# Nanobody substitutions at the SctB interface

The target is the bacterial type III secretion component protein SctB.

Target sequence: MQTLLNHLASRLGQKPFVSDRQGHYHLHIDNYNLFFRQQGTELVLSSPLSWRHNPKDPSGAELLKTLLQQVTRWGRHAPHALTLDESENLILEARLNLDSLDVQILEQMLTLHVDLLEQVMALLSETQSAPQWKQAIWQP

Starting nanobody, numbered sequentially along the chain: QLQLVESGGGLVQAGGSMRLSCAASGTISTYWMGWHRQAPGKQRELVAKINNWLPIYDDSVKGRFTISRDNTKNTVYLQMNSLKVEDTAVYYCAAIPRLRLENVYWGQGTQVTVSS

Predicted complex (target, then binder):
């Protein structure tokens, strides 16, 4: 995994990735944090979102339903899933087979990951407050 | 180095429709693809852009224009309906890098003229 991530960093014009105490690698793109970890033969790409499910809030349940419907639409085009952690924080995650993964495929999957983050954040903004997605998305 | 070539511009009557195309010389899947326009004496402005899923429109064209992309053909489209005289401009295709540190790529432009 580290050799692959070093090639990625070079291709992106970024500094080499440094792992944390848990062996996870971090990448910051625009306003998003991306975390890489190895799990067996897989590279796991994940981003926690700044949204926590409150099961006592009916508006949160409707939002979660909308997000799950979006994941169903992604399943034909992307390996990504939306999940909740133990504290009910929303996470976007993909699992990629390291055996078939090169730096070109990884860059494409990162682009798709950020695309999906942008879409999820746009939906979260529409249901919670003013349409903030217009301001966040028009960054280069 | 990515090259972009616009086509489909021309003269159209107000209320009419027109479709612009932008052919790229390489893979576009890692770019925001966009259309900008510049009317005489005005600054170039964003009309629409699209990542692989999410289209974004300027308010002046929302509901009338549709951006789309076909990554297998490395092509981006702008369908323009209900055209107004104020849509008259040179329209430019753009490829905006997402992850890599590189410059924005621009096409040469195609003229769209809407007559009353």
């Amino acid at each position: 995994m580290q050799t692959l991530l070093n090639h990625l960093a070079s291709r992106l014009g970024q500094k080499p990735f440094v792992s944390d105490r848990q062996g996870h690698y971090h990448l910051h793109i625009d306003n998003y944090n991306l975390f890489f970890r190895q799990q067996g033969t897989e590279l796991v790409l994940s981003s926690p979102l700044s949204w926590r499910h409150n099961p006592k809030d009916p508006s949160g349940a409707e939002l979660l339903k909308t997000l799950l419907q979006q994941v169903t639409r992604w399943g034909r085009h992307a390996p990504h899933a939306l999940t909740l952690d133990e504290s009910e924080n929303l996470i976007l995650e993909a699992r990629l087979n390291l055996d078939s993964l090169d730096v070109q495929i990884l860059e494409q999957m990162l682009t798709l990951h950020v695309d999906l983050l942008e879409q999820v954040m746009a939906l979260l903004s529409e249901t919670q407050s003013a349409p903030q997605w217009k301001q966040a998305i028009w960054q280069p | 180095q990515l090259q972009l070539v616009e086509s489909g511009g021309g003269l159209v009557q107000a209320g009419g429709s027109m479709r612009l195309s932008c052919a790229a010389s390489g893979t576009i899947s890692t770019y925001w693809m966009g259309w900008h326009r510049q009317a005489p004496g005005k600054q170039r402005e964003l009309v629409a852009k699209i990542n692989n899923w999410l289209p974004i429109y300027d308010d002046s064209v929302k509901g009338r224009f549709t951006i789309s992309r076909d990554n297998t053909k490395n092509t981006v489209y702008l369908q323009m309906n209900s055209l107004k005289v104020e849509d008259t401009a040179v329209y430019y295709c753009a490829a905006i890098p997402r992850l890599r540190l590189e410059n924005v790529y621009w096409g040469q432009g195609t003229q769209v003229t809407v007559s009353s």

All structures and binding outcomes here are computed predictions, not measurements.

## CDR3 and its neighbouring loops

Trial 1. Could N52V in CDR2 and L99F in CDR3 cost the binder some of its grip on the target?

Result: Yes, the predicted grip loosens greatly. Binder N52 hydrogen-bonds to target D115, while binder L99 nestles against target L12, I29, L110 and T111. The variant cannot be placed reliably. Valine lacks a polar side chain and phenylalanine may crowd the leucine's site, but their effects cannot be separated. The starting design remains the running best.

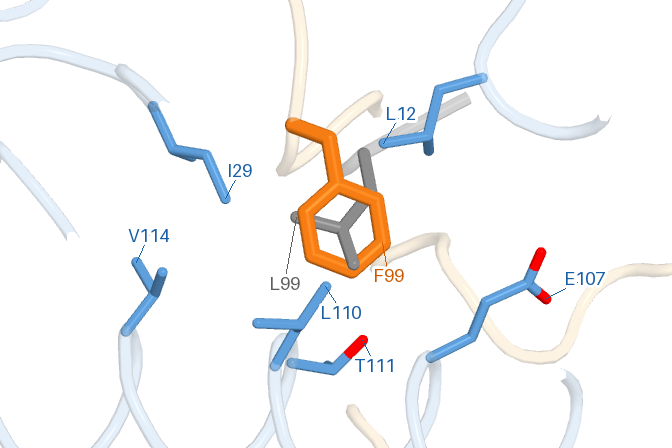
Binder L99F near target L12, I29, L110 and T111, with the old side chain gray, the new one orange and target residues blue. In every panel, a dashed line is a polar contact in that particular model; only those that persist from model to model count as bonds in the text.

Trial 2. Is predicted binding lower or higher after R98W in the binder's CDR3?

Result: Much lower. Binder R98 forms salt bridges with target D115 and E118, and with tryptophan there, no dependable binding arrangement emerges. A bulky, neutral ring probably cannot replace a positive charge between these acidic residues. Arginine stays.

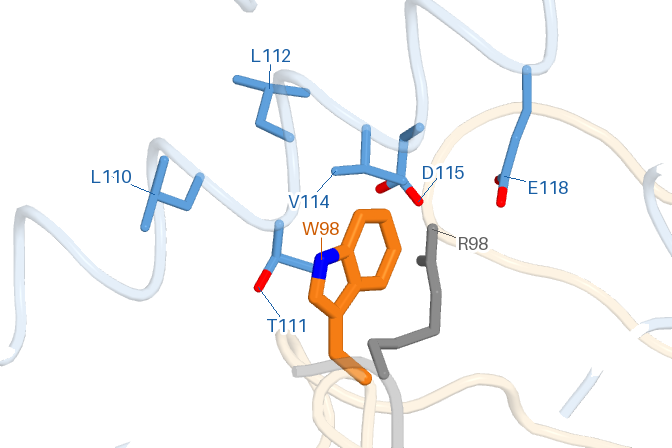
Binder R98W, laid onto the earlier design's pose, near target V114, D115 and E118.

Trial 3. Is predicted binding better after the binder substitutions S29G in CDR1 and I56L in CDR2, or not?

Result: Not better; about the same. Binder S29 only grazes target Q108 and T111, and glycine still grazes T111. Neither side chain at binder position 56 makes a lasting contact, which may explain the tolerance. The binder shifts, bringing its R98 against target V114 and its L101 into a backbone hydrogen bond with target L12, without a net benefit. Neither substitution is kept.

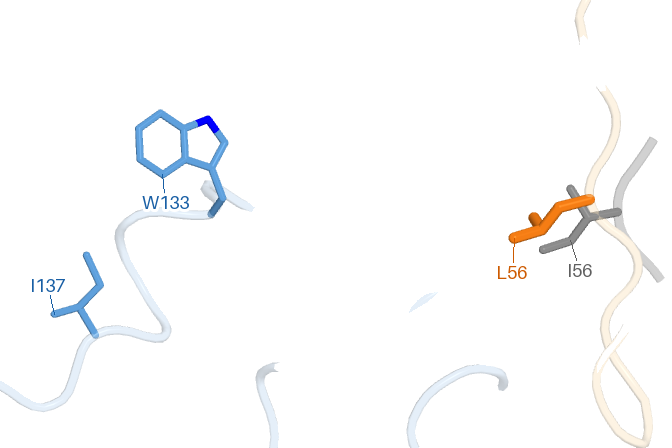
Binder I56L, shown with target W133 and I137.

Trial 4. Could R98K and L99F, both in CDR3, cost the binder some of its grip?

Result: Yes, the modelled grip loosens. The variant's placement is too uncertain to show what replaces the salt bridges of binder R98 or the nonpolar contacts of binder L99. Lysine keeps the charge but lacks arginine's broad hydrogen-bonding tip, and phenylalanine is bulkier than leucine. Either could be responsible, and both are dropped.

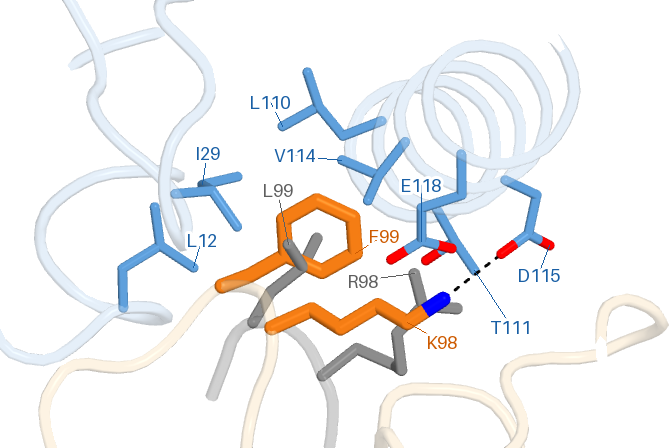
Binder R98K and L99F near target L12, I29, L110, D115 and E118.

Trial 5. Is binding expected to be lower or higher after L99D in the binder's CDR3?

Result: Far lower. Leucine occupies the largely hydrophobic patch around target L12, I29 and L110, whereas the aspartate variant finds no convincing fit. Burying a charge there would mean stripping away its water with little in return, a likely reason for the loss. Leucine stays.

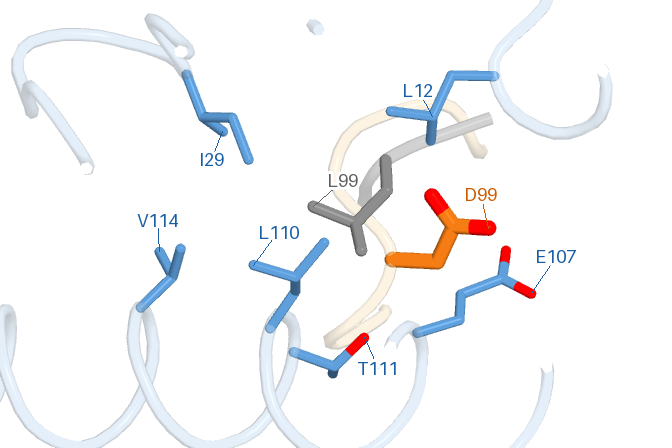
Binder L99D beside target L12, I29, E107 and L110.

Trial 6. Is modelled binding better after R98A and L101P in the binder's CDR3, or not?

Result: Not better; it is worse. Alanine cannot reproduce the salt bridges from binder R98 to target D115 and E118, while proline replaces a leucine that only brushes target L12 and G13. The new contacts are unresolved. The lost charge is a plausible cause, although this pair does not isolate it. The running best is unchanged.

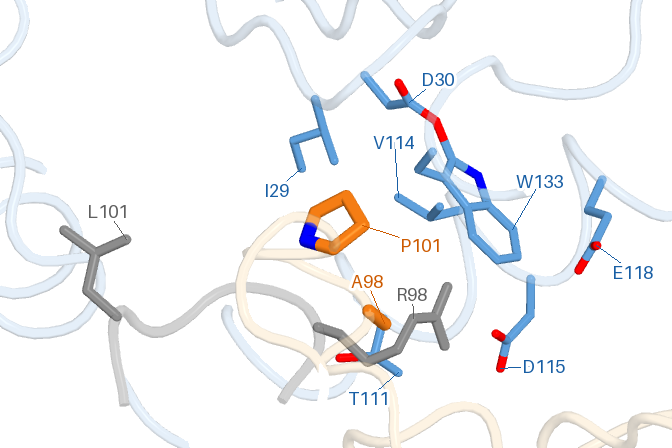
Binder R98A and L101P with target D30, D115, E118 and W133.

Trial 7. Could S29T in CDR1 and R98Y in CDR3 weaken the binder's hold?

Result: Yes, the predicted hold weakens sharply. Binder S29 is peripheral, whereas binder R98 pairs with target D115 and E118. The variant has no trustworthy placement. Its resemblance to R98W suggests that a neutral ring suits these acids poorly, though S29T may contribute. Both are discarded.

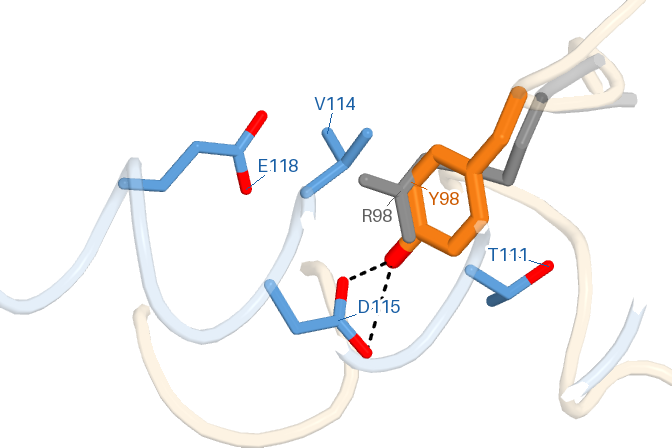
Binder R98Y near target T111, V114, D115 and E118.

Trial 8. Is computed binding lower or higher after R100D in the binder's CDR3?

Result: Much lower. Binder R100 forms a salt bridge with target E107 and lies against target R11 and L12, despite sharing R11's charge. Aspartate might seem a good partner for R11, but the variant settles into no clear position. Its short, negative side chain probably gives up the packing and repels E107. Arginine is retained.

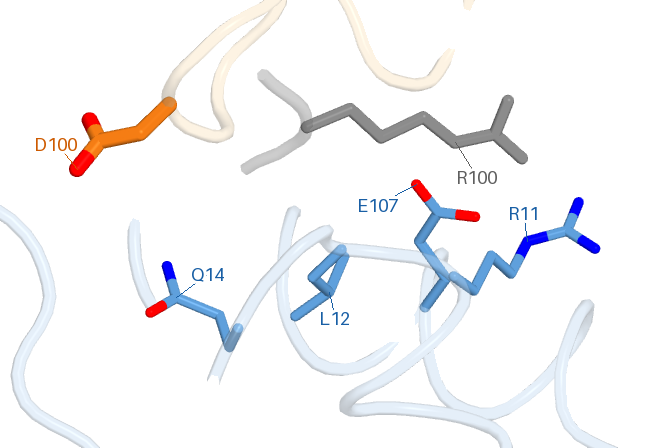
Binder R100D, laid onto the earlier design's pose, near target R11, L12 and E107.

## CDR2 and the rim of the interface

Trial 9. Is predicted binding better after N51R in the binder's CDR2, or not?

Result: No, it is far worse. Binder N51 rests against target D115 and hydrogen-bonds to both D115 and E118. Arginine offers a complementary charge, yet this variant cannot be positioned with confidence. The site may have room only for a compact polar group. Asparagine stays.

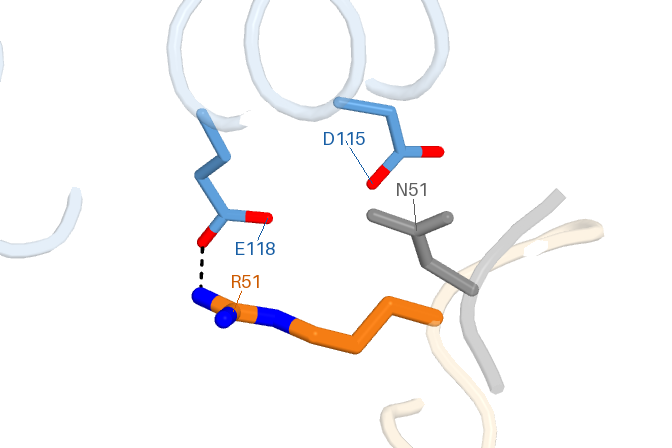
Binder N51R beside target D115 and E118.

Trial 10. Could K49V and W53Q, both in CDR2, cost the binder some of its grip?

Result: No, the predicted grip stays about as before. Binder V49 meets target W138, where lysine had no steady partner. Binder W53 lies against target W74, H77, L112, L116 and Q119, while glutamine meets target E118, Q119 and A122.

As the binder moves, its W32 gains contacts with target D30 and W138, its N51 loses some contact with target D115 and E118, and its L99 leaves target L12. Gains and losses may cancel. Neither substitution is carried forward.

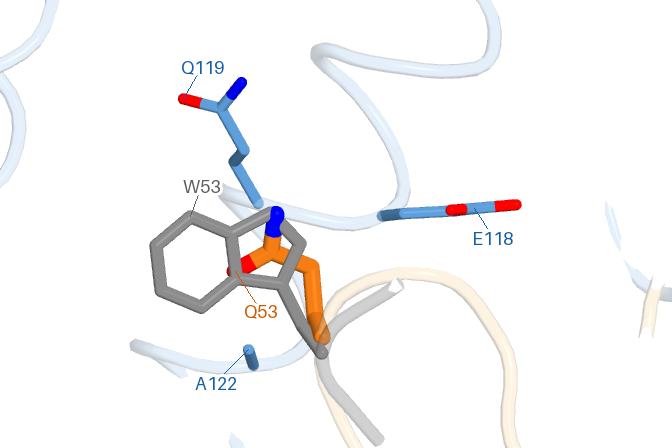
Binder W53Q near target E118, Q119 and A122, with the old binder laid onto the new pose.

Trial 11. Is predicted binding lower or higher after the binder substitutions L54R in CDR2 and L101P in CDR3?

Result: Higher. Binder position 54 trades glancing contacts with target E118 and I137 for equally light ones with Q128 and S129. Binder P101 rests against target W133, whereas leucine only skimmed target L12 and G13.

The repositioned binder also brings its T30 to target Q108 and its I96 to target I137, while its W53 leaves target L112 and L116 and gains E118. Proline may help by stiffening the loop, but neither substitution is tested alone. Both enter the running best.

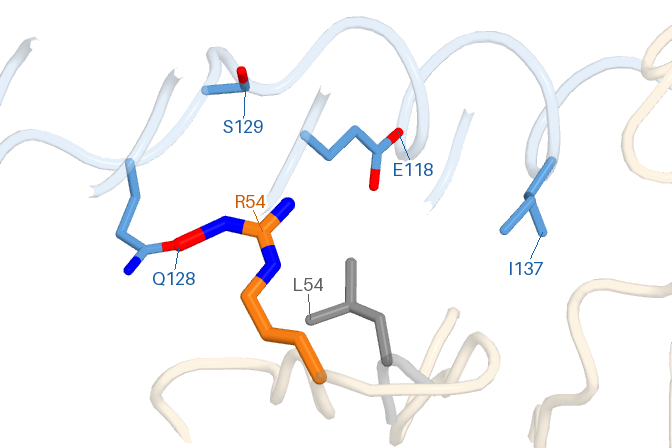
Binder L54R with target E118, Q128, S129 and I137.

Trial 12. Is modelled binding better after W53I and R54Y in the binder's CDR2, or not?

Result: Better, yes. Binder I53 keeps the tryptophan's contacts with target D115 and Q119 but exchanges E118 for L116, a natural partner for a nonpolar side chain. Binder Y54, unlike the loosely engaged arginine, hydrogen-bonds to target E118 and leans on E118 and Q119. The accompanying shift adds contacts from binder N51 and N52 to target D115. This variant becomes the running best, with the credit shared.

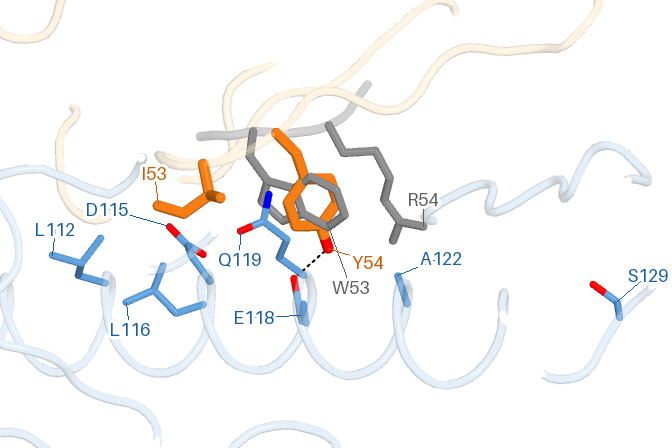
Binder W53I and R54Y near target D115, L116, E118 and Q119.

Trial 13. Could Y54R in CDR2 cost the binder some of its grip?

Result: No, the predicted grip tightens. The binder shifts, and the tyrosine's hydrogen bond and packing give way to a faint contact between arginine and target Q119. These contacts do not explain the gain, although longer-range attraction to the acidic target helix is possible. R54 joins the running best. This design differs from that of trial 11 only by W53I, so isoleucine is favored over tryptophan in this setting.

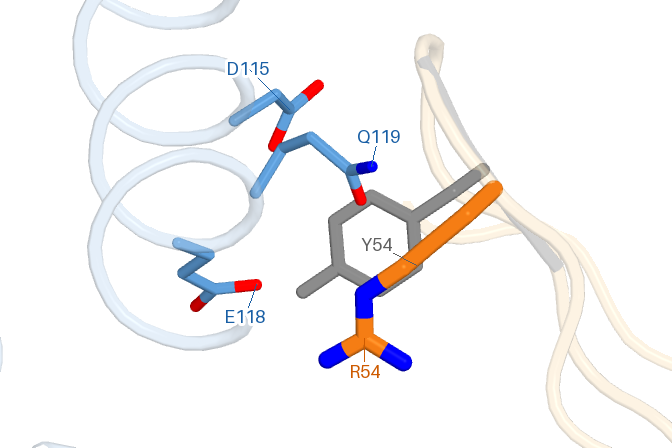
Binder Y54R near target D115, E118 and Q119.

## Positions facing target D115 and E118

Trial 14. Is predicted binding lower or higher after R98M in the binder's CDR3?

Result: Far lower. In the running best, binder R98 forms salt bridges with target D30, D115 and E118 and lies along target T111 and V114, with the target's positive K134 nearby. Methionine touches target T111 and D115 but makes no salt bridge. The binder shifts, and its N52 loses a backbone hydrogen bond to target D115. Because methionine is also long and flexible, the loss points to arginine's charged tip. R98 stays.

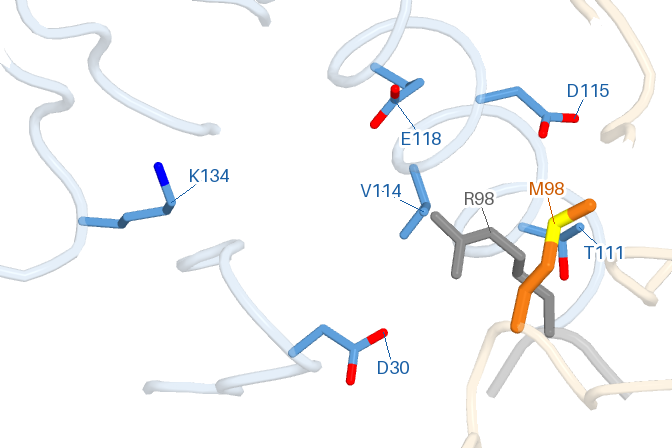
Binder R98M among target D30, T111, D115, E118 and K134.

Trial 15. Is computed binding better after N51L in the binder's CDR2, or not?

Result: No, it is much worse. Binder N51 hydrogen-bonds to target D115 and E118, and the leucine variant has no reliable placement. Leucine is similar in size, but its side chain cannot form these bonds. Together with N51R, this suggests that both polarity and compactness matter. The substitution is dropped.

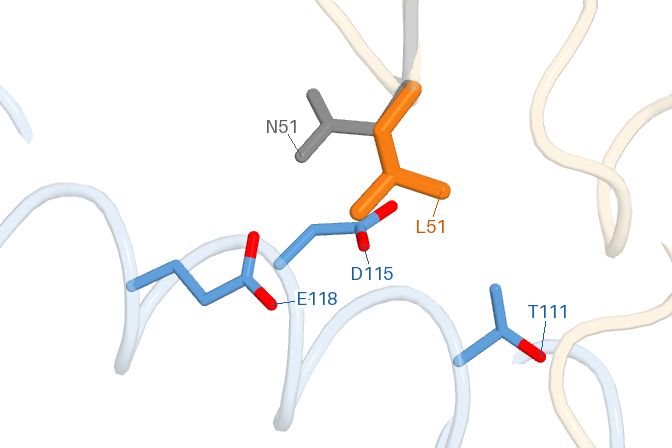
Binder N51L, laid onto the earlier design's pose, near target T111, D115 and E118.

## The interface as a whole

The best design overall comes from trial 13 and carries W53I, L54R and L101P. It is predicted to bind far better than the start, with moderate confidence in its modelled interface.

Final sequence: QLQLVESGGGLVQAGGSMRLSCAASGTISTYWMGWHRQAPGKQRELVAKINNIRPIYDDSVKGRFTISRDNTKNTVYLQMNSLKVEDTAVYYCAAIPRLRPENVYWGQGTQVTVSS

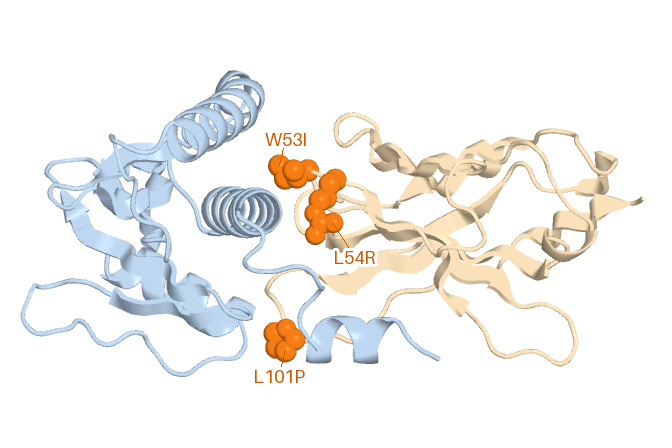
The final complex, with the target pale blue, the binder pale orange and side chains that differ from the start as orange spheres.

The predictions favor a binder that meets target D115 and E118 with arginine at position 98 and a compact hydrogen-bonding asparagine at 51, supported by binder N52. They also favor binder L99 on the hydrophobic patch of target L12, I29 and L110, and binder R100 opposite target E107. Around this core, they prefer nonpolar isoleucine at binder position 53 and arginine over tyrosine at 54. Proline at 101 is supported only in combination.

The substitutions to avoid, by these predictions, are those that remove the binder's positive charge at 98, put an acid at 99 or 100, or give 51 a long or nonpolar side chain.